A lone proline, set where a short loop turned into a helix, marked the binding site on UPF0342 protein GK0640 from Geobacillus kaustophilus. Around it lay a largely helical surface of hydrophobic, acidic and glutamine side chains. The binder was an antibody Fv. All structures and binding effects described here were computed, not measured.

Target sequence: MSEPLHALAKQLEQAIRASEPFQQLKRAYEDVRRDETAYRMFANVRDIQLQLHEKQMRGAAILPDEIEQAQKAMALAQQNEKLARLMALEQQMSMTIAEVQQIAMKPLEELHRSFMEGR

Starting Fv: VH: QVQLVQSGAEVKKPGASVKVSCKASGYTIATYAMNWMRQAPGQGLEWMGWIFKVVDIIKYADKFQGRVTFTLDTSISTAYMELSRLRSDDTAVYYCARNSLGSNALEYWGQGTLVTVSS VL: DVVMTQSPLSLPVTLGQPASISCRSSQSLLDSKGNSFLHWYLQKPGQSPQLLIYKVSNRVSGVPDRFSGSGSGTDFTLKISRVEAEDVGVYYCMQNLYSPYTFGQGTKLEIK

Predicted complex (target, then binder):
């Protein structure tokens, strides 16, 4: 069972890489890398994201001041057209991945529903 | 003018899943944290967690970890909360709310979505 | 979890009279800069909650100045100087310094 699922997962990876949404996202990253101002703003956003993610992983509280700092940095980044486009494309890709995950989870959800209804 | 408009009431059987939508207008949905709360009939408010997509941070309250998923679709300015393996004690009104700058308080609320879980 | 305790839980008031609601947290809500992360909400009958006051004493735009908040650390008070009919509903205090964010049990204000 794990061998056939692994093969299908590899095919899914290849389909994602070839997809138009992924190619658009790749080009959006390249556009940001070539623009020094956009790149610096992206790097600042990335650093804040990494710092907050690290706090969350070790169980430390994310403080209101840290949320405010992140919100201000994001608001400024949204004014940059290349970053706004990159963020929009990342959101679209994130939704595609969530849909795939939901499809994969469906048999387990149906099994659990069946079990609960049989009680 | 900031508005949050939620999807309509749902009736579900135990073991099913529910996906509540929260459509935002008057701001860019990904640049603020979207919080989810619920309120069981005749009871107080319970925080379920939040999503802050531009920094890629999602926090689920421990009680809901493993059963709840938050997502955003920025192309249609909509947040989603999906709760799986429903039980009768999940019967509640579910709210989305956007945070405020500085205080992180819950400044704008959706109208609420009644989810009834019954056999 | 930070426990938020409100008193009274039921508050009948005569129109035009003052009202006072207490909220106490099981832990200090002060951050390192001296701000307390305590907020007040009103849930009017049949409506979703609305933010009235953030960080103890700051009124949201459009909230009448008859509402005022005070306190620090663990003990907080919401006051209404002259209760009006539109003030009827359930009042919640809420903290967001510690995860999970927690609400008080609510105080139901009603006109006698």
């Amino acid at each position: 069972m794990s061998e056939p699922l692994h093969a299908l997962a590899k095919q899914l990876e290849q389909a994602i890489r070839a997809s138009e949404p992924f190619q658009q996202l790749k080009r959006a990253y390249e556009d940001v890398r070539r623009d020094e101002t956009a790149y610096r703003m992206f790097a600042n956003v990335r650093d804040i994201q990494l710092q907050l993610h690290e706090k969350q992983m070790r169980g430390a509280a994310i403080l209101p001041d840290e949320i405010e700092q992140a919100q201000k940095a994001m608001a400024l980044a949204q004014q940059n057209e290349k970053l706004a486009r990159l963020m929009a494309l990342e959101q679209q890709m994130s939704m595609t991945i969530a849909e795939v995950q939901q499809i994969a989870m469906k048999p387990l959800e149906e099994l659990h529903r069946s079990f609960m209804e049989g009680r | 003018q900031v508005q949050l408009v939620q999807s309509g009431a749902e009736v579900k059987k135990p073991g099913a899943s529910v996906k509540v939508s929260c459509k935002a207008s008057g701001y860019t949905i990904a640049t603020y944290a979207m919080n989810w709360m619920r309120q069981a009939p005749g009871q107080g408010l319970e925080w379920m967690g939040w999503i802050f997509k531009v920094v890629d941070i999602i926090k689920y309250a421990d009680k809901f970890q493993g059963r709840v998923t938050f997502t955003l679709d920025t192309s249609i300015s909509t947040a989603y909360m999906e709760l799986s393996r429903l039980r009768s004690d999940d019967t509640a009104v579910y709210y989305c709310a956007r945070n405020s700058l500085g205080s992180n308080a819950l400044e704008y609320w959706g109208q609420g979505t009644l989810v009834t879980v019954s056999s | 979890d930070v426990v938020m305790t409100q008193s009274p839980l039921s508050l009948p008031v005569t129109l035009g009279q003052p009202a006072s609601i207490s909220c106490r947290s099981s832990q200090s809500l002060l951050d390192s800069k001296g701000n307390s992360f305590l907020h007040w909400y009103l849930q009017k009958p049949g409506q979703s909650p609305q933010l009235l006051i953030y960080k103890v004493s700051n009124r949201v735009s459009g909230v009448p100045d008859r509402f005022s908040g005070s306190g620090s650390g663990t003990d907080f008070t919401l006051k209404i100087s002259r209760v009006e009919a539109e003030d009827v509903g359930v009042y919640y205090c809420m903290q967001n310094l510690y995860s999970p964010y927690t609400f008080g049990q609510g105080t139901k204000l009603e006109i006698k």

Binder residues carry the label HC (heavy chain) or LC (light chain), and unlabelled residues belong to the target. Numbering runs sequentially along each chain. Each step edited the best design up to that point, called the parent sequence, and was compared with it.

## Step 1: HC 28 and 104

HC T28->N/N104->A ranked better and became the parent sequence. The pose shifted, and HC 104 exchanged packing against I67 for a backbone hydrogen bond to E68, while HC A33 and HC S100 gained backbone bonds to Q71. HC 28 still only grazed Q78. The small alanine may have let CDR-H3 approach the glutamate, although neither edit was tested alone.

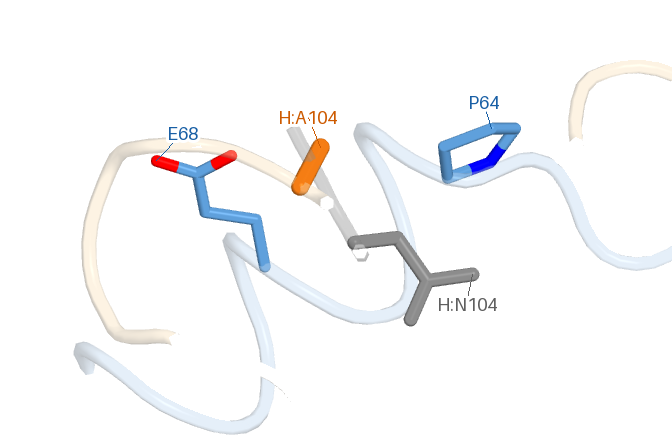
HC N104->A near P64 and E68, the old binder overlaid on the new pose, with the old side chain gray, the new orange and target residues blue. Throughout, dashed lines are the polar contacts of just the one model drawn; the text counts only contacts that most of the models share.

## Step 2: HC 107, LC 36 and 60

Predicted affinity rose slightly with HC E107->D and LC S36->T/V60->L, and all three were carried forward. None of these positions held a steady target contact before or after. Elsewhere, HC V55 gained packing against Q49 and LC K55 lost a salt bridge to D65, leaving the small gain without a clear cause.

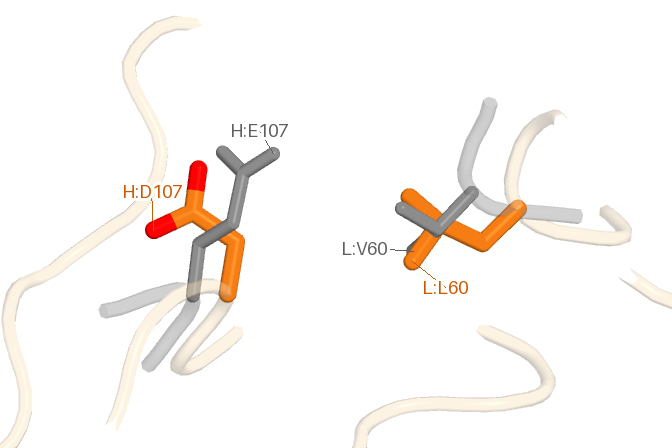
HC E107->D and LC V60->L, with no target residue near enough to draw.

## Step 3: HC 57 and 101

HC I57->V/L101->Y was computed to be unfavorable. The shorter valine kept L52 and Q56 but no longer reached I62, and the tyrosine kept K72 but gave up Q71. Either loss of packing could have been responsible.

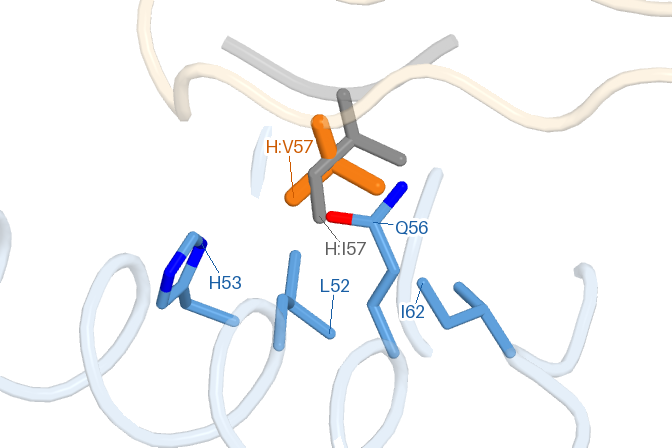
HC I57->V among L52, H53, Q56 and I62.

## Step 4: HC 102 and LC 31

The calculation disfavored HC G102->K with LC D31->H. Histidine replaced a negative charge near D65 with a hydrogen bond and packed against L63 and D65, an apparently suitable exchange. The lysine, however, only brushed E68 and K72, and packing on Q49, I62 and Q71 diminished elsewhere. Losing the glycine may have outweighed any benefit.

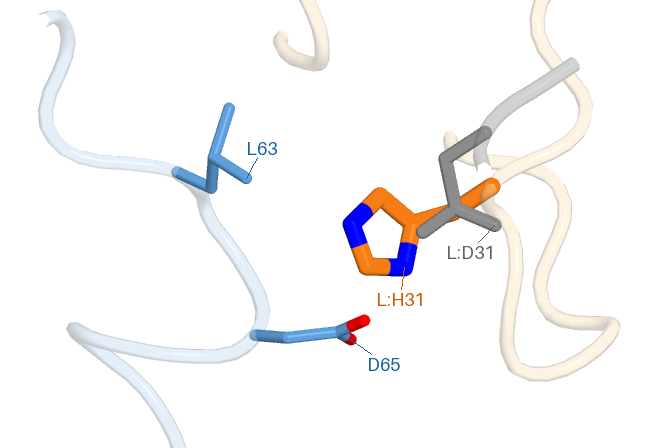
LC D31->H beside L63 and D65.

## Step 5: LC 96

With LC N96->V, predicted affinity fell sharply. Both side chains made only glancing contact with P64, so the local contacts did not explain the fall. Packing was lost between HC W50 and I62, HC Y32 and Q71, and HC I57 and Q56, suggesting an indirect disturbance of the interface.

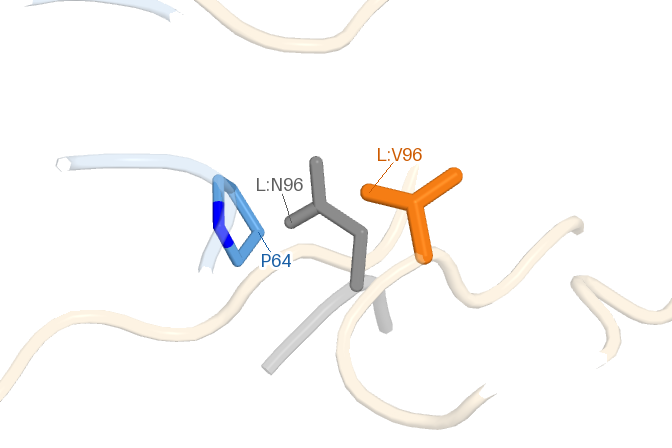
LC N96->V near P64.

## Step 6: LC 37

LC F37->Y was predicted to be helpful and entered the parent sequence. The ring still lay against P64 and D65, and the added hydroxyl allowed a hydrogen bond to D65. HC S100 also gained a bond to E68 and LC D31 no longer sat close to the like-charged D65, though LC K55 lost a salt bridge to E68. The benefit may have come from these wider adjustments as much as from the new bond.

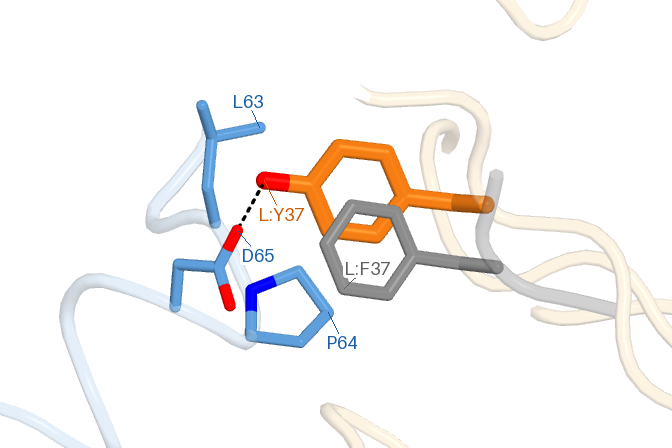
LC F37->Y beside L63, P64 and D65.

## Step 7: HC 103

HC S103->V ranked about the same and was not kept. Valine preserved the hydrogen bond to E68, which ran through the backbone and so apparently did not need the serine hydroxyl.

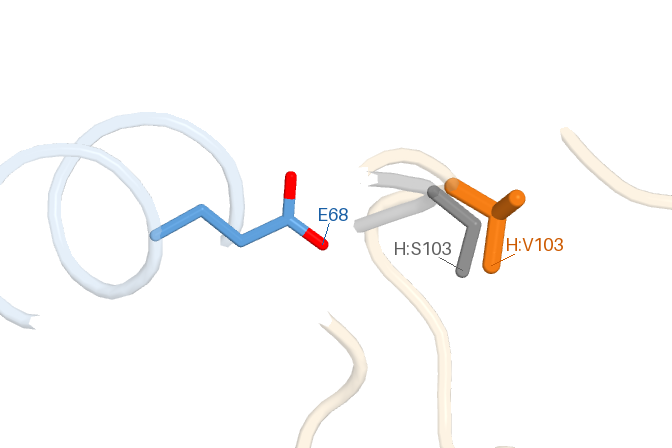
HC S103->V next to E68.

## Step 8: HC 32, 33 and 55

HC Y32->I/A33->S/V55->S ranked worse. The first two positions retained their contacts with Q71. Serine at HC 55 kept L52 and added Q49 but lost the backbone bond to H53, while HC I57 lost H53 and I62. A polar residue may have suited this hydrophobic patch poorly, but the edits were not separated.

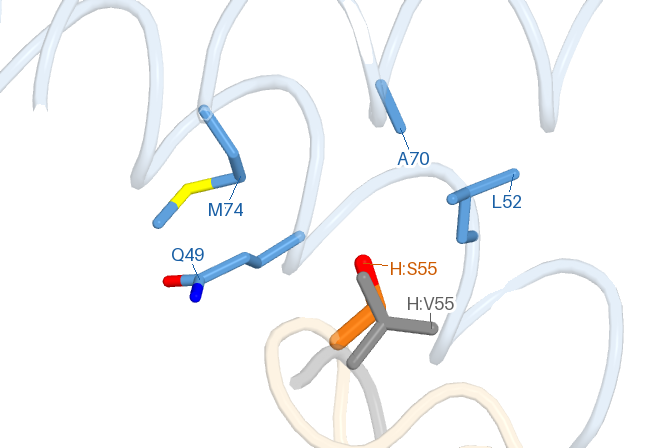
HC V55->S with Q49, L52, A70 and M74.

## Step 9: HC 54

HC V54->I was predicted to be harmless, with no gain to carry forward. Isoleucine maintained the backbone bond to Q49 and the packing on M74, and also reached M87. Neighboring backbone bonds to H53 and Q56 disappeared, perhaps cancelling the extra hydrophobic contact.

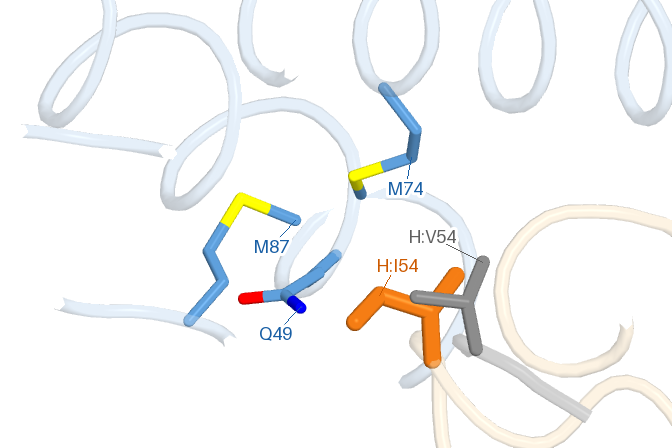
HC V54->I with Q49, M74 and M87.

## Step 10: HC 102 and 104

Predicted affinity fell with HC G102->H/A104->N. Both positions lost their backbone bonds to E68. The histidine merely skimmed that residue, while the restored asparagine returned to I67 and bonded to the backbone of P64. Larger side chains plausibly kept the loop from fitting around the glutamate.

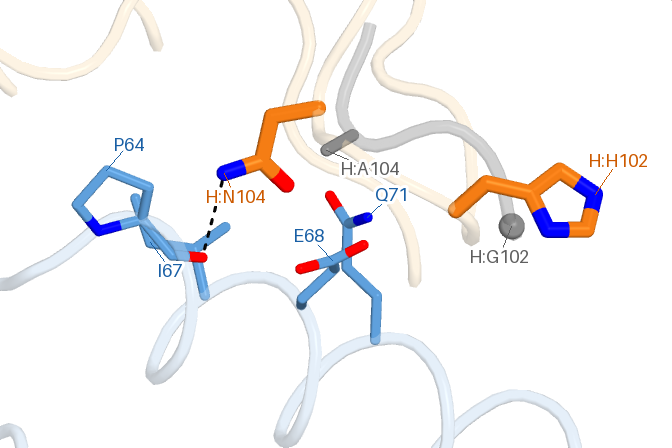
HC G102->H/A104->N with P64, I67, E68 and Q71, the old binder overlaid on the new pose.

## Step 11: HC 103

HC S103->I was predicted to be harmful. Its backbone bond to E68 gave way to a marginal contact, and HC N99 lost its packing on I67. Since valine had been tolerated, the extra bulk of isoleucine was a likelier cause than the missing hydroxyl.

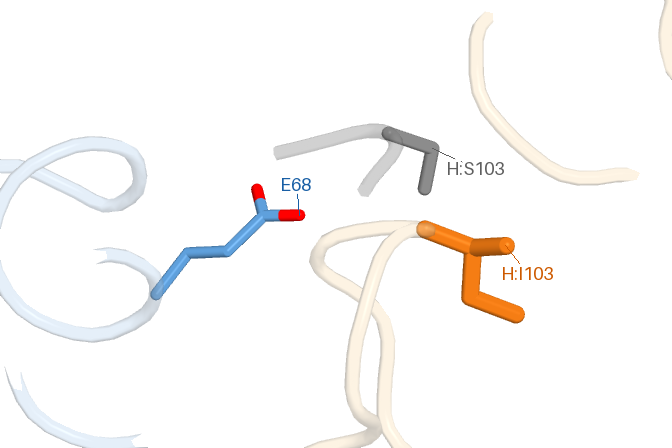
HC S103->I next to E68.

## Step 12: HC 57

HC I57->L left predicted affinity essentially unchanged and was not adopted. Leucine held L52 and H53 and traded I62 for Q56, suggesting that this patch accepted either shape of an equally large aliphatic side chain.

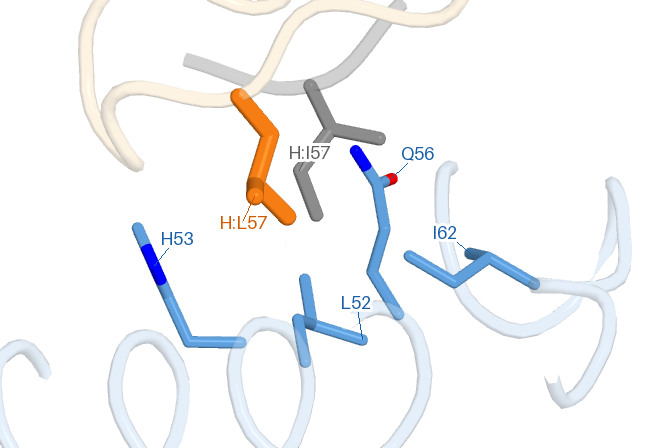
HC I57->L among L52, H53, Q56 and I62.

## Step 13: HC 33 and 103, LC 37

HC A33->L/S103->Y with LC Y37->M was disfavored by the calculation. Leucine added packing on I67 and kept the backbone bond to Q71, but the bulky HC Y103 lost steady contact with the target. Methionine retained P64 without D65. Both acidic residues thus lost a partner, though no single edit could be blamed.

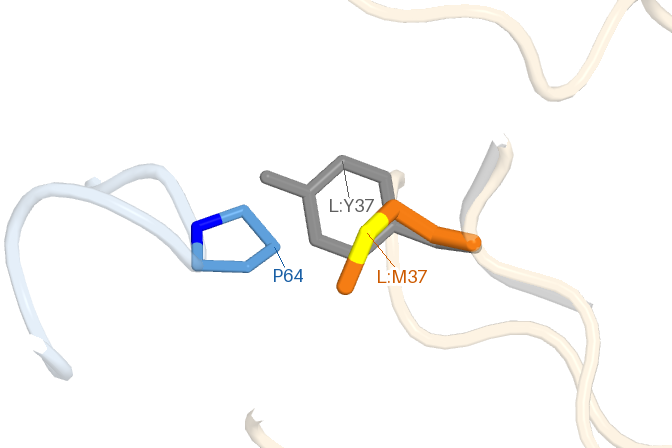
LC Y37->M near P64, the old binder overlaid on the new pose.

## Step 14: LC 37

LC Y37->L was computed to be neutral, and the parent sequence kept tyrosine. Leucine packed on P64 alone, and LC D31 again lay near D65. The tyrosine's hydrogen bond therefore appeared dispensable, at least with leucine covering the proline.

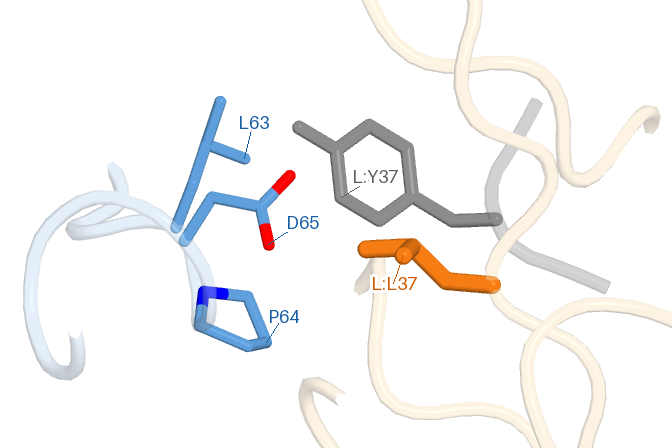
LC Y37->L beside L63, P64 and D65.

## Step 15: HC 28

HC N28->Y ranked level with the parent sequence and was set aside. A hydrogen bond to Q78 was replaced by packing on Q78 and a bond to Q91, seemingly an even trade.

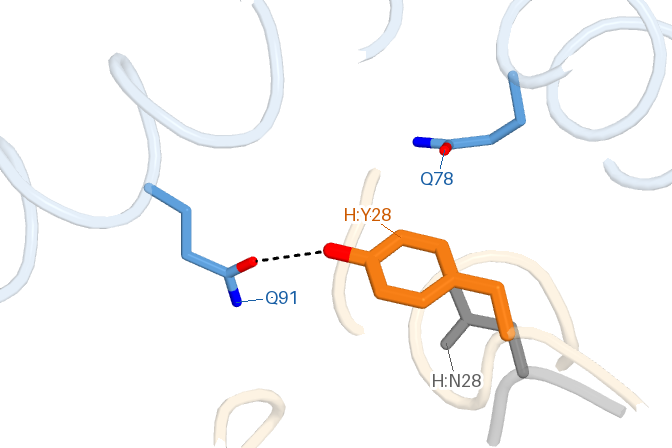
HC N28->Y with Q78 and Q91.

## Step 16: HC 103 and 104, LC 37

Combining HC S103->V/A104->P with LC Y37->L was computed to be unfavorable. Proline and leucine both rested on P64, but HC 100, 102, 103 and 104 all lost their hydrogen bonds to E68. The valine and leucine had each been neutral alone, which pointed to proline, a residue with no backbone NH to donate, or to the combination.

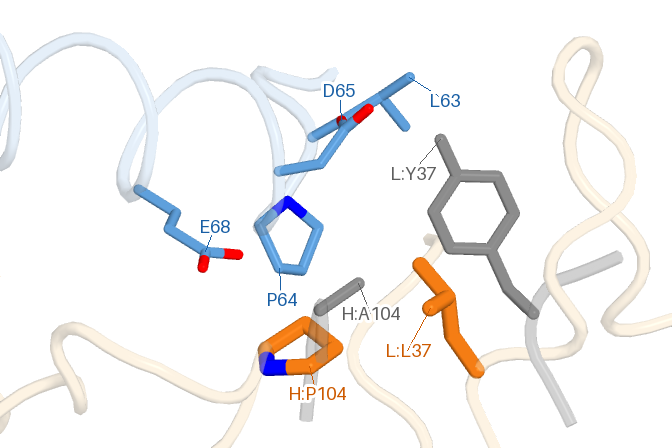
LC Y37->L and HC A104->P with L63, P64, D65 and E68.

## Step 17: HC 56 and 102, LC 96

HC D56->Y/G102->N with LC N96->I ranked worse. HC 56 went from grazing H53 to grazing several residues, including Q49 and Q91, while LC 96 stayed on P64. HC 102 lost its backbone bond to E68, consistent with a preference for glycine that was never tested in isolation.

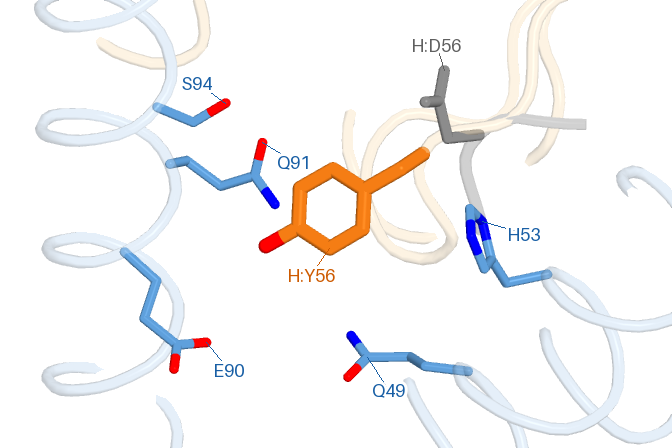
HC D56->Y with Q49, H53, E90, Q91 and S94.

## Step 18: HC 50, 104 and 105

HC W50->M/A104->R/A105->H was strongly disfavored by the calculation. Arginine formed salt bridges with D65 and E68 but surrendered the backbone bond to E68. Methionine kept I67 without the tryptophan's reach to I62, and histidine lost the alanine's faint contact with E68. Complementary charge evidently did not make up for the combined disruption.

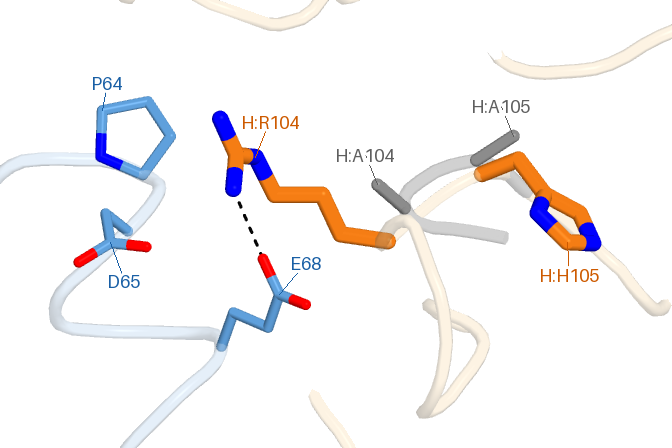
HC A104->R/A105->H with P64, D65 and E68, the old binder overlaid on the new pose.

## Step 19: HC 53 and 103, LC 37

Predicted affinity fell steeply with HC K53->R/S103->I and LC Y37->L. Arginine just reached Q91, where lysine had lacked a steady contact, and isoleucine this time kept the backbone bond to E68. D65 lost its bond to LC 37 and its salt bridge to LC K55, and again lay near LC D31. These changes may have compounded the cost of isoleucine, but did not fully explain so large a fall.

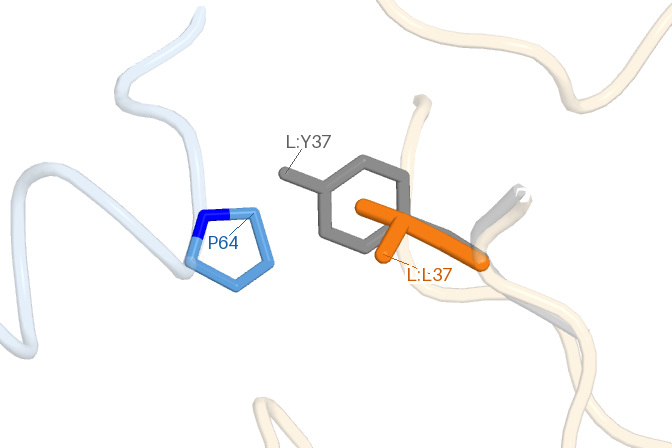
LC Y37->L near P64, the old binder overlaid on the new pose.

## What the predictions favored

The best design was the one made in step 6, carrying HC T28->N/N104->A/E107->D and LC S36->T/F37->Y/V60->L. It ranked far better than the starting Fv, and its interface was predicted with moderate confidence.

Final Fv: VH: QVQLVQSGAEVKKPGASVKVSCKASGYNIATYAMNWMRQAPGQGLEWMGWIFKVVDIIKYADKFQGRVTFTLDTSISTAYMELSRLRSDDTAVYYCARNSLGSAALDYWGQGTLVTVSS VL: DVVMTQSPLSLPVTLGQPASISCRSSQSLLDSKGNTYLHWYLQKPGQSPQLLIYKVSNRLSGVPDRFSGSGSGTDFTLKISRVEAEDVGVYYCMQNLYSPYTFGQGTKLEIK

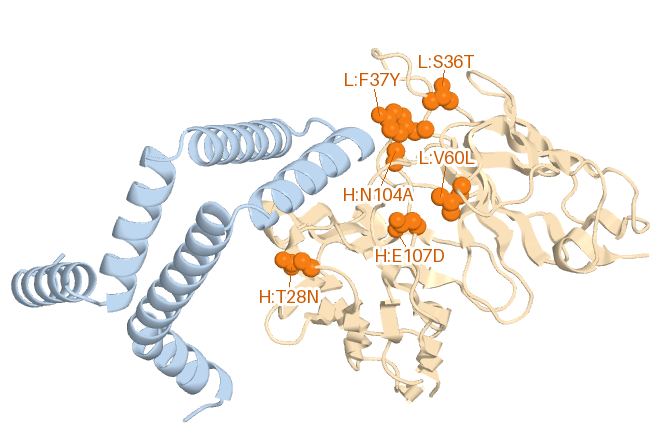
The whole final complex, with the target pale blue, the binder pale orange and side chains that differ from the start as orange spheres.

The predictions favored a compact CDR-H3 that offered its backbone to E68: glycine at HC 102, serine or valine at HC 103 and alanine at HC 104, supported by a hydrogen bond from HC S100. Nearby, Q71 was held by backbone bonds from HC A33 and HC S100 and by packing from HC Y32, HC F52 and HC L101.

The hydrophobic surface of L52, I62, I67 and M74 was matched by aromatic residues at HC 50 and 52, valine or isoleucine at HC 54, valine at HC 55, and isoleucine or leucine at HC 57. Over P64, the calculation favored tyrosine or leucine at LC 37 and asparagine at LC 96, with LC N35 and LC K55 as polar partners for D65. HC 28 accepted asparagine or tyrosine.

The clearest edits to avoid were valine at LC 96 and isoleucine at HC 103, each predicted to be harmful alone. Designs with larger residues at HC 102, or with asparagine, proline or arginine at HC 104, also ranked worse, although always alongside other edits. Against this acidic helix, the predictions favored preserving the close backbone fit over adding bulk or positive charge.